Side-chain swaps in a nanobody directed at a MarR family regulator

The site posed a problem of mixed chemistry: a binder had to cover aromatic and aliphatic side chains spread over several helices and a short stretch of strand, while accommodating histidines, acidic residues and a polar N-terminal loop. The target was a MarR family winged helix-turn-helix transcriptional regulator from Pseudonocardiaceae, possibly a single domain of the protein.

Target sequence: MSTHSAATAVELGEHLGVTKQAAVQLVDELDRRGYVERRPHPHDRRSRLVALTPRGWQCIHRVVEAWTEIEQEWARLIGTQRLRDLHDDLATLTDHTADGRRVPLRPVW

Starting nanobody (VHH): QVQLVESGGGLVQAGGSLRLSCAASGITHSILMFAWYRQDPGKQRALVARILGSYLPEYDDSVKGRFTISRDNAKNTVHLQMNSLKPEDTAVYYCNAISGFFFRQYWGQGTQVTVSS

The predicted pose of the binder on its target:
Amino acid sequence: MSTHSAATAVELGEHLGVTKQAAVQLVDELDRRGYVERRPHPHDRRSRLVALTPRGWQCIHRVVEAWTEIEQEWARLIGTQRLRDLHDDLATLTDHTADGRRVPLRPVW
Amino acid sequence: QVQLVESGGGLVQAGGSLRLSCAASGITHSILMFAWYRQDPGKQRALVARILGSYLPEYDDSVKGRFTISRDNAKNTVHLQMNSLKPEDTAVYYCNAISGFFFRQYWGQGTQVTVSS
């Protein structure tokens, strides 16, 4: 199924390429820290869907904001246009590396 | 050159349904998050729904149970299924994406949704 909307901890583990136990442990730790919660599955009362809490969403947005500040500093050093060109070049190189040699530059998702 | 192109907007009667789609082109890397925002005249854009990765959706309270966000990773496309539409859902809807590559943010041009009573 290529269309996706929500998942259990086990399903997340399958997509991350980790064991069921590792996926459950990760979700349990994130839940304990208040970043995720489990919600009732609408069609299977034996399972629960993983969702981000407001704190979890806040964390995501703070990471994006922090990166935006870094990008602004880089743009001051080399110029906005050159930074865009650098991004495009890195995207091209990363795409070729993934095809020929598996050196992960972006291990998430 | 990354482009987000929305489609599926239009005029529909109250109680009806629309399916918005947003195709991301020009991206060779994963999209970290897709979102749908709406904008009313004279107001700032407001979040309607978002999905982190492929499996972590979240909705504004006003649309829970009526709208569903979903993602087709093979096509780099996000959808918003809008059911039980109300006149107050009338707005311009914008697709938003944040790339996993340097967290670059992209916006579509918007699509009009009009719900008549």
């Amino acid at each position: 199924m290529s269309t996706h909307s929500a998942a259990t901890a086990v399903e997340l583990g399958e997509h991350l390429g980790v064991t069921k136990q590792a996926a459950v442990q990760l979700v349990d730790e994130l839940d304990r820290r208040g970043y995720v919660e489990r919600r009732p599955h609408p069609h299977d009362r034996r399972s629960r869907l993983v969702a981000l809490t407001p704190r979890g969403w806040q964390c995501i947005h703070r990471v994006v904001e922090a990166w935006t500040e870094i990008e602004q500093e880089w743009a001051r050093l080399i110029g906005t246009q050159r930074l865009r060109d650098l991004h495009d070049d890195l995207a091209t190189l990363t795409d070729h590396t993934a095809d020929g040699r598996r050196v992960p530059l972006r291990p998430v998702w | 050159q990354v482009q987000l192109v929305e489609s599926g907007g239009g005029l529909v009667q109250a109680g009806g349904s629309l399916r918005l789609s947003c195709a991301a082109s020009g991206i060779t890397h994963s999209i970290l998050m897709f979102a749908w925002y709406r904008q009313d005249p004279g107001k700032q854009r407001a979040l309607v729904a978002r999905i982190l990765g492929s499996y972590l959706p979240e909705y504004d309270d006003s649309v829970k149970g009526r709208f569903t966000i979903s993602r087709d990773n093979a096509k780099n496309t996000v959808h918003l299924q809008m059911n039980s539409l109300k006149p107050e859902d009338t707005a311009v809807y914008y697709c938003n994406a944040i790339s996993g590559f340097f967290f670059r943010q992209y916006w579509g041009q918007g699509t009009q949704v009009t719900v008549s009573s």

All structures and outcomes came from computational prediction, and none was measured at the bench. Residues were numbered sequentially along each chain, without an antibody numbering scheme. Swaps were made only in the binder, and each mutant was built on and compared with the reference, the best design up to that point.

(1) p.Glu58Asp + p.Phe101Leu was predicted to strengthen binding. In CDR2, the shorter Asp58 stayed against target Trp57 but gave up the salt bridge to target Arg39. In CDR3, Leu101 touched only target Ala91, whereas phenylalanine had also reached His87 and Leu90. Although binder Thr28 gained contact with target Asp95, these mostly diminished contacts did not explain the improvement. Both swaps entered the reference.

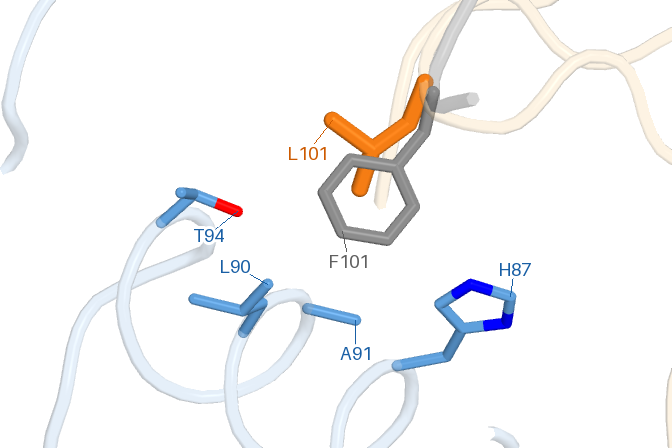
Position 101 in p.Phe101Leu beside target His87, Leu90, Ala91 and Thr94, with the old side chain gray, the new one orange and target residues blue. In every panel, a dashed line is a polar contact in that particular model; the text counts only contacts that most of the models share.

(2) With p.Thr28Lys, the modelled interaction was essentially unchanged. This CDR1 position traded packing against target Asp95 for a hydrogen bond to target Thr92, apparently an even exchange. Threonine was retained.

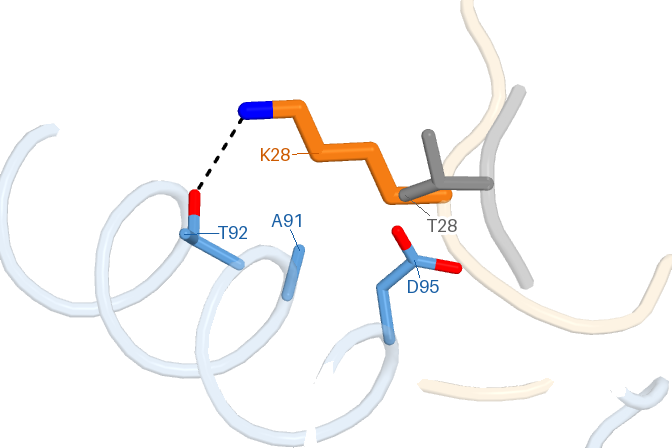
The p.Thr28Lys swap near target Ala91, Thr92 and Asp95.

(3) p.Ser30Tyr + p.Arg50Gln + p.Leu52Tyr was far less likely to bind, by the model, and could not be placed reliably. In the reference, CDR2 Arg50 lay against target Trp57 and hydrogen-bonded to His61, while binder Leu52 met target Leu52, Trp57 and Ile60. CDR1 Ser30 had no stable partner. Lost reach at 50 or crowding at 52 could have been responsible, and all three swaps were dropped.

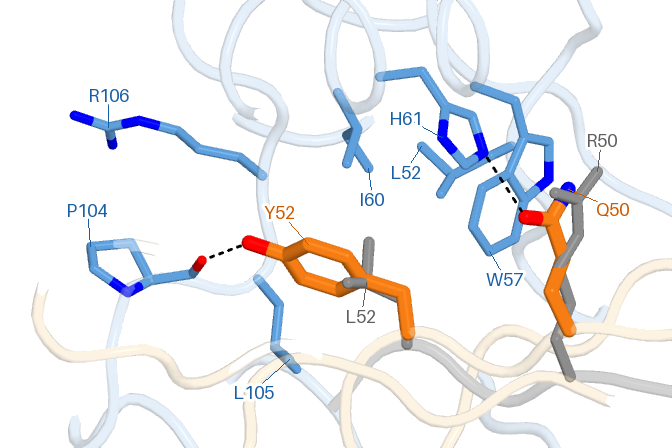
The p.Leu52Tyr and p.Arg50Gln swaps with target Leu52, Trp57, Ile60 and His61.

(4) p.Arg50Lys + p.Tyr55His + p.Asp58Glu was expected to reduce affinity. Lys50 preserved arginine's contacts, and Glu58 restored the salt bridge to target Arg39. In CDR2, His55 kept target Ala7, Leu12 and His15 but lost His4 and Ala6, bonding instead to the Ser5 backbone. The pose shifted, and binder Ser54 and Arg71 also left target His4. A loosened hold on the N-terminal loop may have contributed to the loss, and the reference stood.

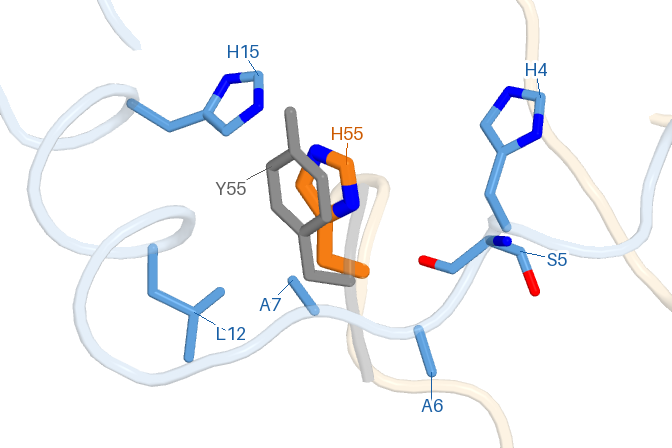
The p.Tyr55His swap among target His4, Ser5, Ala6, Ala7, Leu12 and His15.

(5) The single swap p.Arg50Met made the modelled interaction much weaker, leaving no dependable pose. Methionine is long and flexible but lacks the charged, hydrogen-donating tip that had engaged target His61 and could interact with the Trp57 ring. Nonpolar length alone seemed insufficient, and arginine stayed.

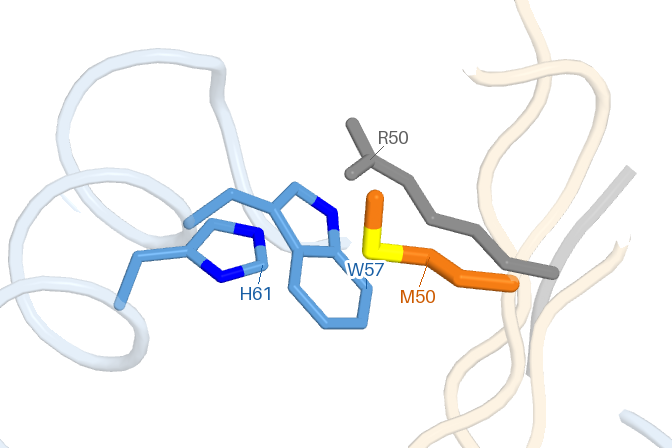
The p.Arg50Met swap next to target Trp57 and His61.

(6) p.Leu56Phe + p.Arg104Leu was expected to be a weaker binder. In CDR2, Phe56 added target Leu12 and Ala51 to the existing Val50 and Leu52 contacts, but neighbouring Tyr55 lost its hydrogen bonds to target His4 and His15. In CDR3, Leu104 removed a positive charge near target Arg84 and replaced a hydrogen bond to His87 with simple packing. Either swap could have caused the decline, and neither was kept.

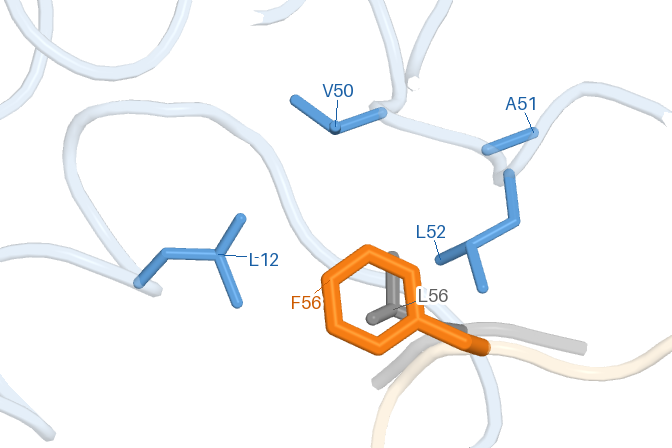
The p.Leu56Phe swap with target Leu12, Val50, Ala51 and Leu52.

(7) Binding was predicted to weaken with p.Leu32Ile + p.Arg104Leu. The β-branched Ile32 in CDR1 lost leucine's contact with target Trp109. Leu104 rested against target Glu71 and His87, polar partners with which it could not hydrogen-bond. Extra packing by binder Ile98 and Phe102 did not compensate. The repeated loss with Leu104 suggested a preference for arginine, without isolating it, and the mutant was discarded.

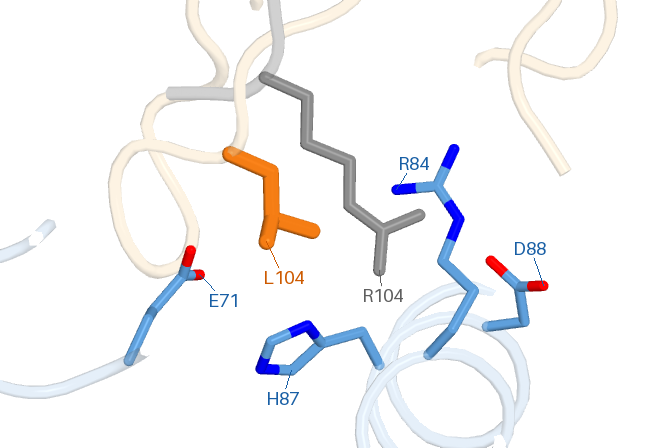
The p.Arg104Leu swap near target Glu71, Arg84, His87 and Asp88.

(8) p.Arg50Phe was expected to reduce affinity sharply, and no credible complex emerged. A phenyl ring might in principle have stacked on target Trp57, but it offered neither a positive charge nor a hydrogen bond to His61. The reference kept Arg50.

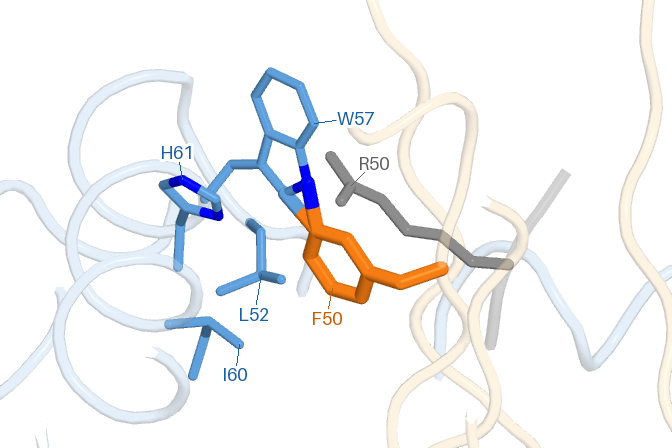
The p.Arg50Phe swap with target Leu52, Trp57, Ile60 and His61.

(9) For p.His29Ser + p.Leu32Phe + p.Ser54Val, the modelled interaction became stronger. The larger Phe32 kept target Trp109 and also reached Ile60. In CDR2, Val54 met target His4 as serine had, while CDR1 Ser29 grazed target Arg102 where histidine had made no lasting contact. Binder Tyr55 lost its hydrogen bonds, but Leu101 and Phe102 gained packing on target His87 and Trp67, respectively. Broader nonpolar burial was a plausible cause, and the three swaps were carried forward together.

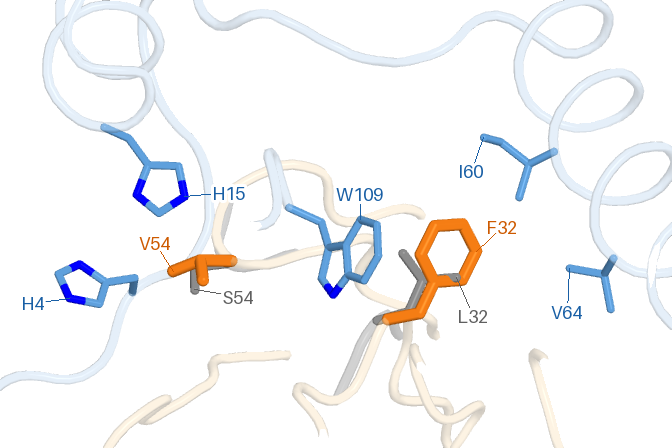
The p.Ser54Val and p.Leu32Phe swaps with target His4, His15, Ile60, Val64 and Trp109.

(10) p.Tyr55Gly + p.Leu101Phe was less likely to bind, by the model. Tyr55 had covered target His4, Ala7, Leu12 and His15, whereas glycine only brushed His4 and Ser5. Binder Val54 and Leu56 picked up target Leu12, perhaps partly filling the vacancy. Phe101 kept target Leu90 and Ala91 but lost His87, and binder Ile27 and Thr28 lost contacts too. The swaps' effects could not be separated, and both were rejected.

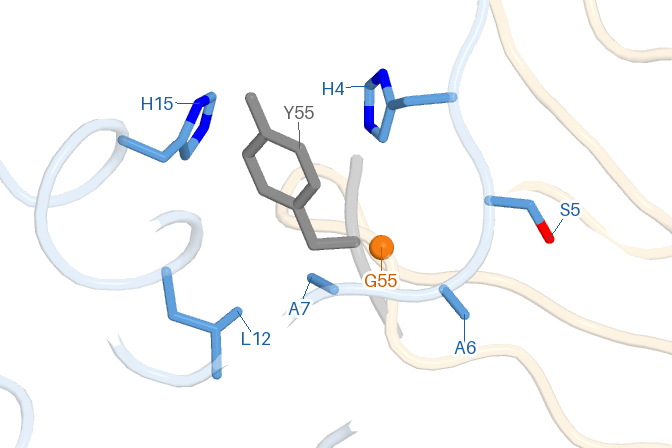
The p.Tyr55Gly swap beside target His4, Ser5, Ala7, Leu12 and His15.

(11) p.Gly53Ser was expected to enhance affinity. Glycine had only skimmed target Trp109, and serine made no persistent target contact. However, its CDR2 neighbours Val54 and Leu56 gained target Leu12, and framework Ser70 met target Ser5, while binder Ile27 and Thr28 lost contacts. The benefit was probably indirect, with serine restricting the loop's backbone more than glycine had. This mutant became the reference.

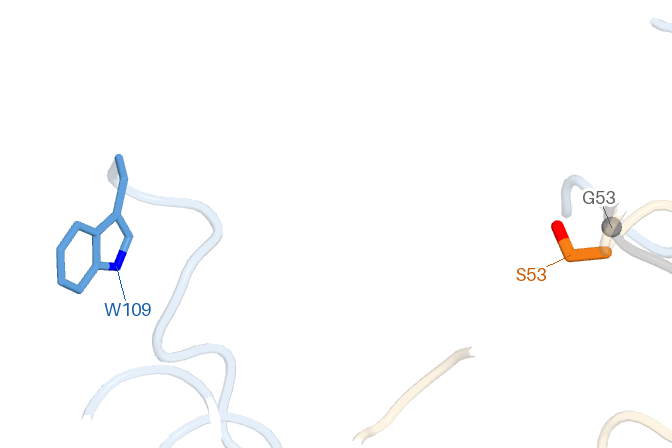
The p.Gly53Ser swap near target Trp109.

(12) p.Ile98Val left predicted binding about the same. Shortening this CDR3 side chain reduced its packing on target Val64 to a marginal touch, while binder Met33 gained target Ile60 and Arg104 engaged target Glu71 and His87. Those gains may have offset the loss. Isoleucine remained.

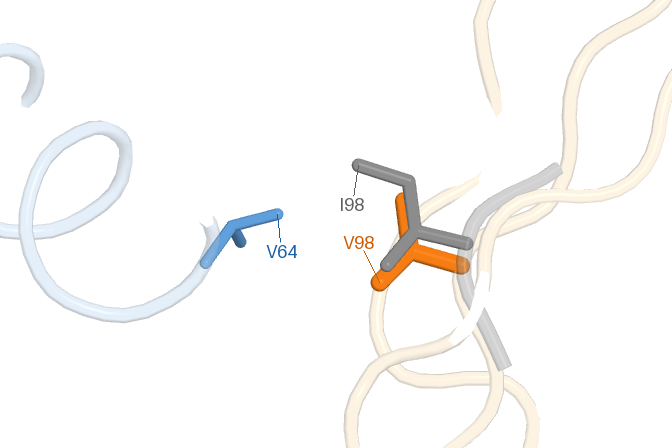
The p.Ile98Val swap opposite target Val64.

(13) p.Leu52Lys + p.Asp58Pro was expected to be a much weaker binder, and its position on the target was unresolved. Lysine would have brought a charge to the nonpolar contact with target Leu52 and Trp57. Proline, replacing an aspartate that also touched Trp57, could have distorted the binder backbone. Neither swap was adopted.

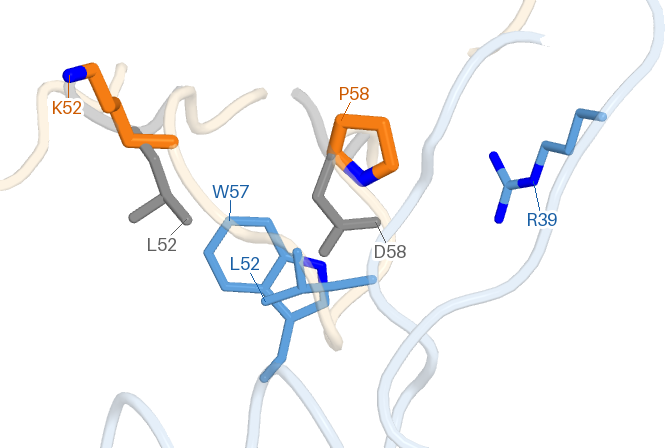
The p.Leu52Lys + p.Asp58Pro mutant laid onto the reference pose, with target Arg39, Leu52 and Trp57.

(14) p.Ser29Glu + p.Arg50Phe + p.Ile98Met was predicted to weaken binding greatly and gave no trustworthy pose. In the reference, Ser29 had only approached target Thr94, and Ile98 had rested on target Val64. Because Phe50 alone had already produced such a result, the other swaps could not be judged. The reference was unchanged.

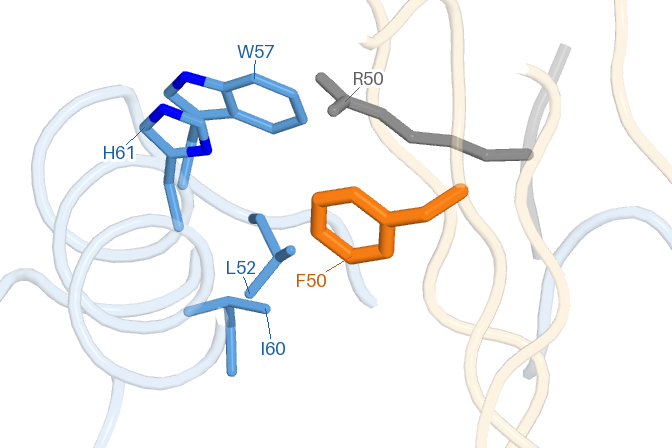
The p.Arg50Phe swap of mutant 14 with target Leu52, Trp57, Ile60 and His61.

(15) The model made p.Arg50Thr + p.Leu52Tyr far less likely to bind, with no convincing placement. Threonine was probably too short to span target Trp57 and His61, and tyrosine may have overfilled the space beside target Leu52 and Trp57. Both swaps were set aside.

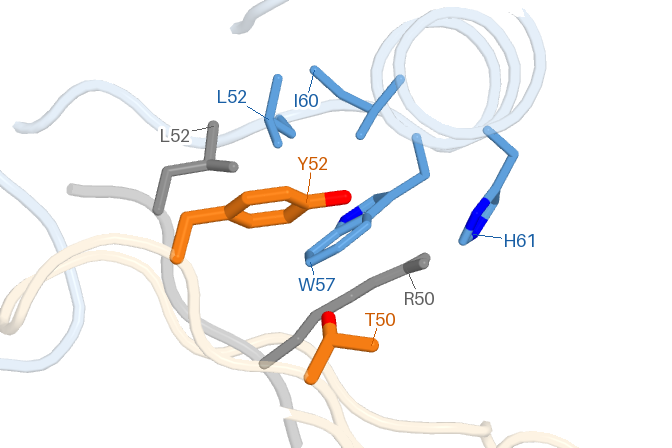
The p.Leu52Tyr and p.Arg50Thr swaps facing target Leu52, Trp57, Ile60 and His61.

(16) Expected affinity hardly moved with p.Met33Leu. In CDR1, leucine sat against target Trp57, where methionine had lightly touched Trp57 and Ile60, but binder Leu56 lost target Leu12. Either nonpolar side chain appeared acceptable, and methionine was kept.

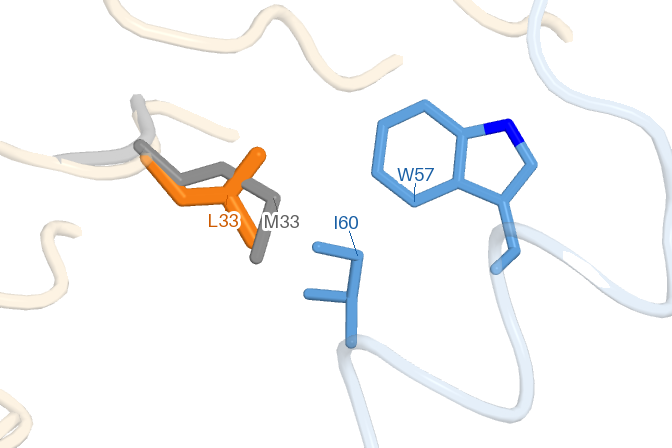
The p.Met33Leu swap beside target Trp57 and Ile60.

(17) On the updated reference, p.Thr28Lys made no appreciable difference to the modelled interaction. Threonine had been at the fringe of target Asp95, whereas lysine lay against Ala91 and Asp95, hydrogen-bonded to Thr92 and made a backbone hydrogen bond with Arg102. Such contacts may have barely repaid the cost of ordering and desolvating a lysine. The swap was not retained.

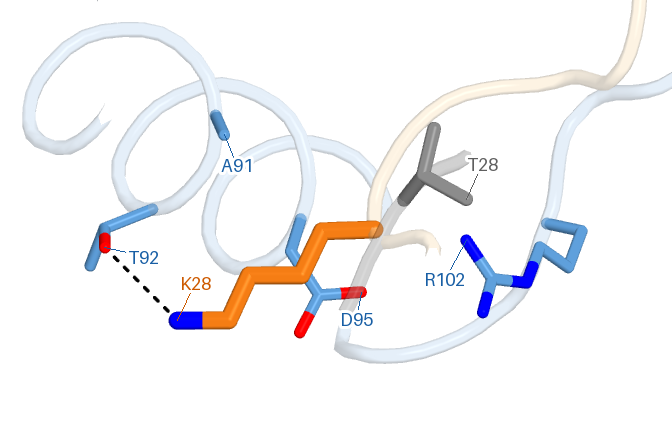
The p.Thr28Lys swap with target Ala91, Thr92, Asp95 and Arg102.

(18) p.Met33Tyr + p.Pro57Gln + p.Asp58Lys was expected to lower affinity substantially, and no reliable complex was obtained. All three original residues had bordered target Trp57, Met33 and Pro57 only lightly. Added bulk at 33, a looser CDR2 backbone at 57 or charge reversal at 58 could each have disturbed that region. None was carried forward.

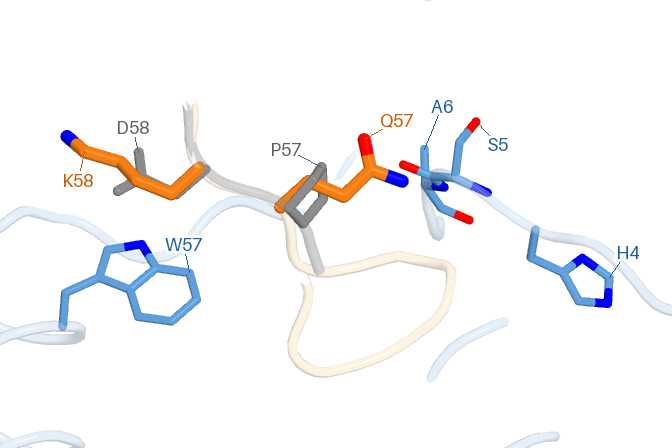
The p.Pro57Gln and p.Asp58Lys swaps laid onto the reference pose, with target His4, Ser5, Ala6 and Trp57.

(19) With p.Leu56Phe + p.Leu101His, the modelled interaction became much weaker. Phe56 added target Ala51 and Trp57, but binder Leu52, Val54 and Tyr55 lost target Leu52, Leu12 and His4, respectively, suggesting that the ring displaced its neighbours. The more polar His101 kept target Ala91 but lost His87 and Leu90. New CDR1 contacts with target Val64 and Trp109 did not make up the deficit, and the reference stood.

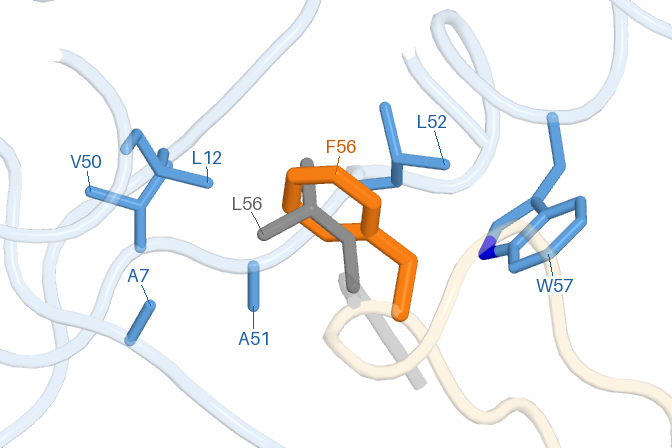
The p.Leu56Phe swap among target Ala7, Leu12, Val50, Ala51, Leu52 and Trp57.

The best design overall was mutant 11, which carried p.His29Ser + p.Leu32Phe + p.Gly53Ser + p.Ser54Val + p.Glu58Asp + p.Phe101Leu. It was expected to be a far stronger binder than the starting nanobody, and its interface was predicted with confidence.

Final sequence: QVQLVESGGGLVQAGGSLRLSCAASGITSSIFMFAWYRQDPGKQRALVARILSVYLPDYDDSVKGRFTISRDNAKNTVHLQMNSLKPEDTAVYYCNAISGLFFRQYWGQGTQVTVSS

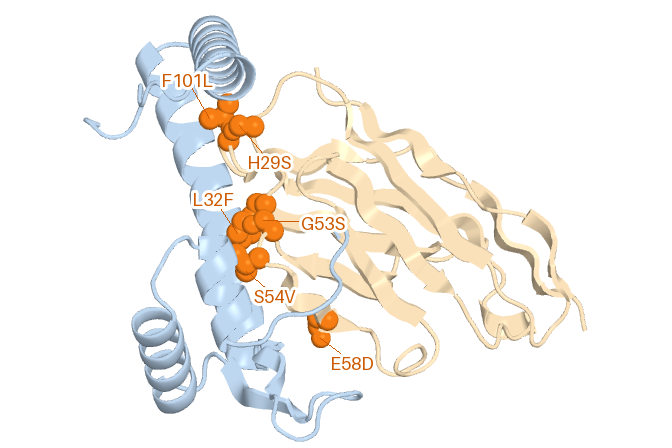
The whole final complex, with the target pale blue, the binder pale orange and side chains that differ from the start shown as orange spheres.

Above all, the predictions favored a long, positively charged hydrogen-bond donor at binder position 50, across target Trp57 and His61. Arginine served, lysine kept the contacts within a weaker combination, and every mutant with a neutral residue there lost a reliable pose. Around it, the favored binder residues were Leu52 and Asp58 against target Trp57, Phe32 on Ile60, Val54 on Leu12 and Leu16, Tyr55 on His4, and Leu56 on Leu12, Val50 and Leu52. Ser53 appeared to support this loop indirectly, while framework residues 70 to 72 held the target's N-terminus.

In CDR3, the predictions favored nonpolar coverage of the target's helices: Leu101 on His87, Leu90 and Ala91, and the never-varied Phe102 and Phe103 around Trp67. Binder Arg104 added a salt bridge to target Glu71. Lysine at 28, leucine at 33 and valine at 98 were tolerated without predicted gain. Besides neutral residues at 50, the predictions argued against bulk or charge at 52, smaller residues at 55, phenylalanine at 56, histidine at 101 and leucine at 104, although these were tested only in combination with other swaps.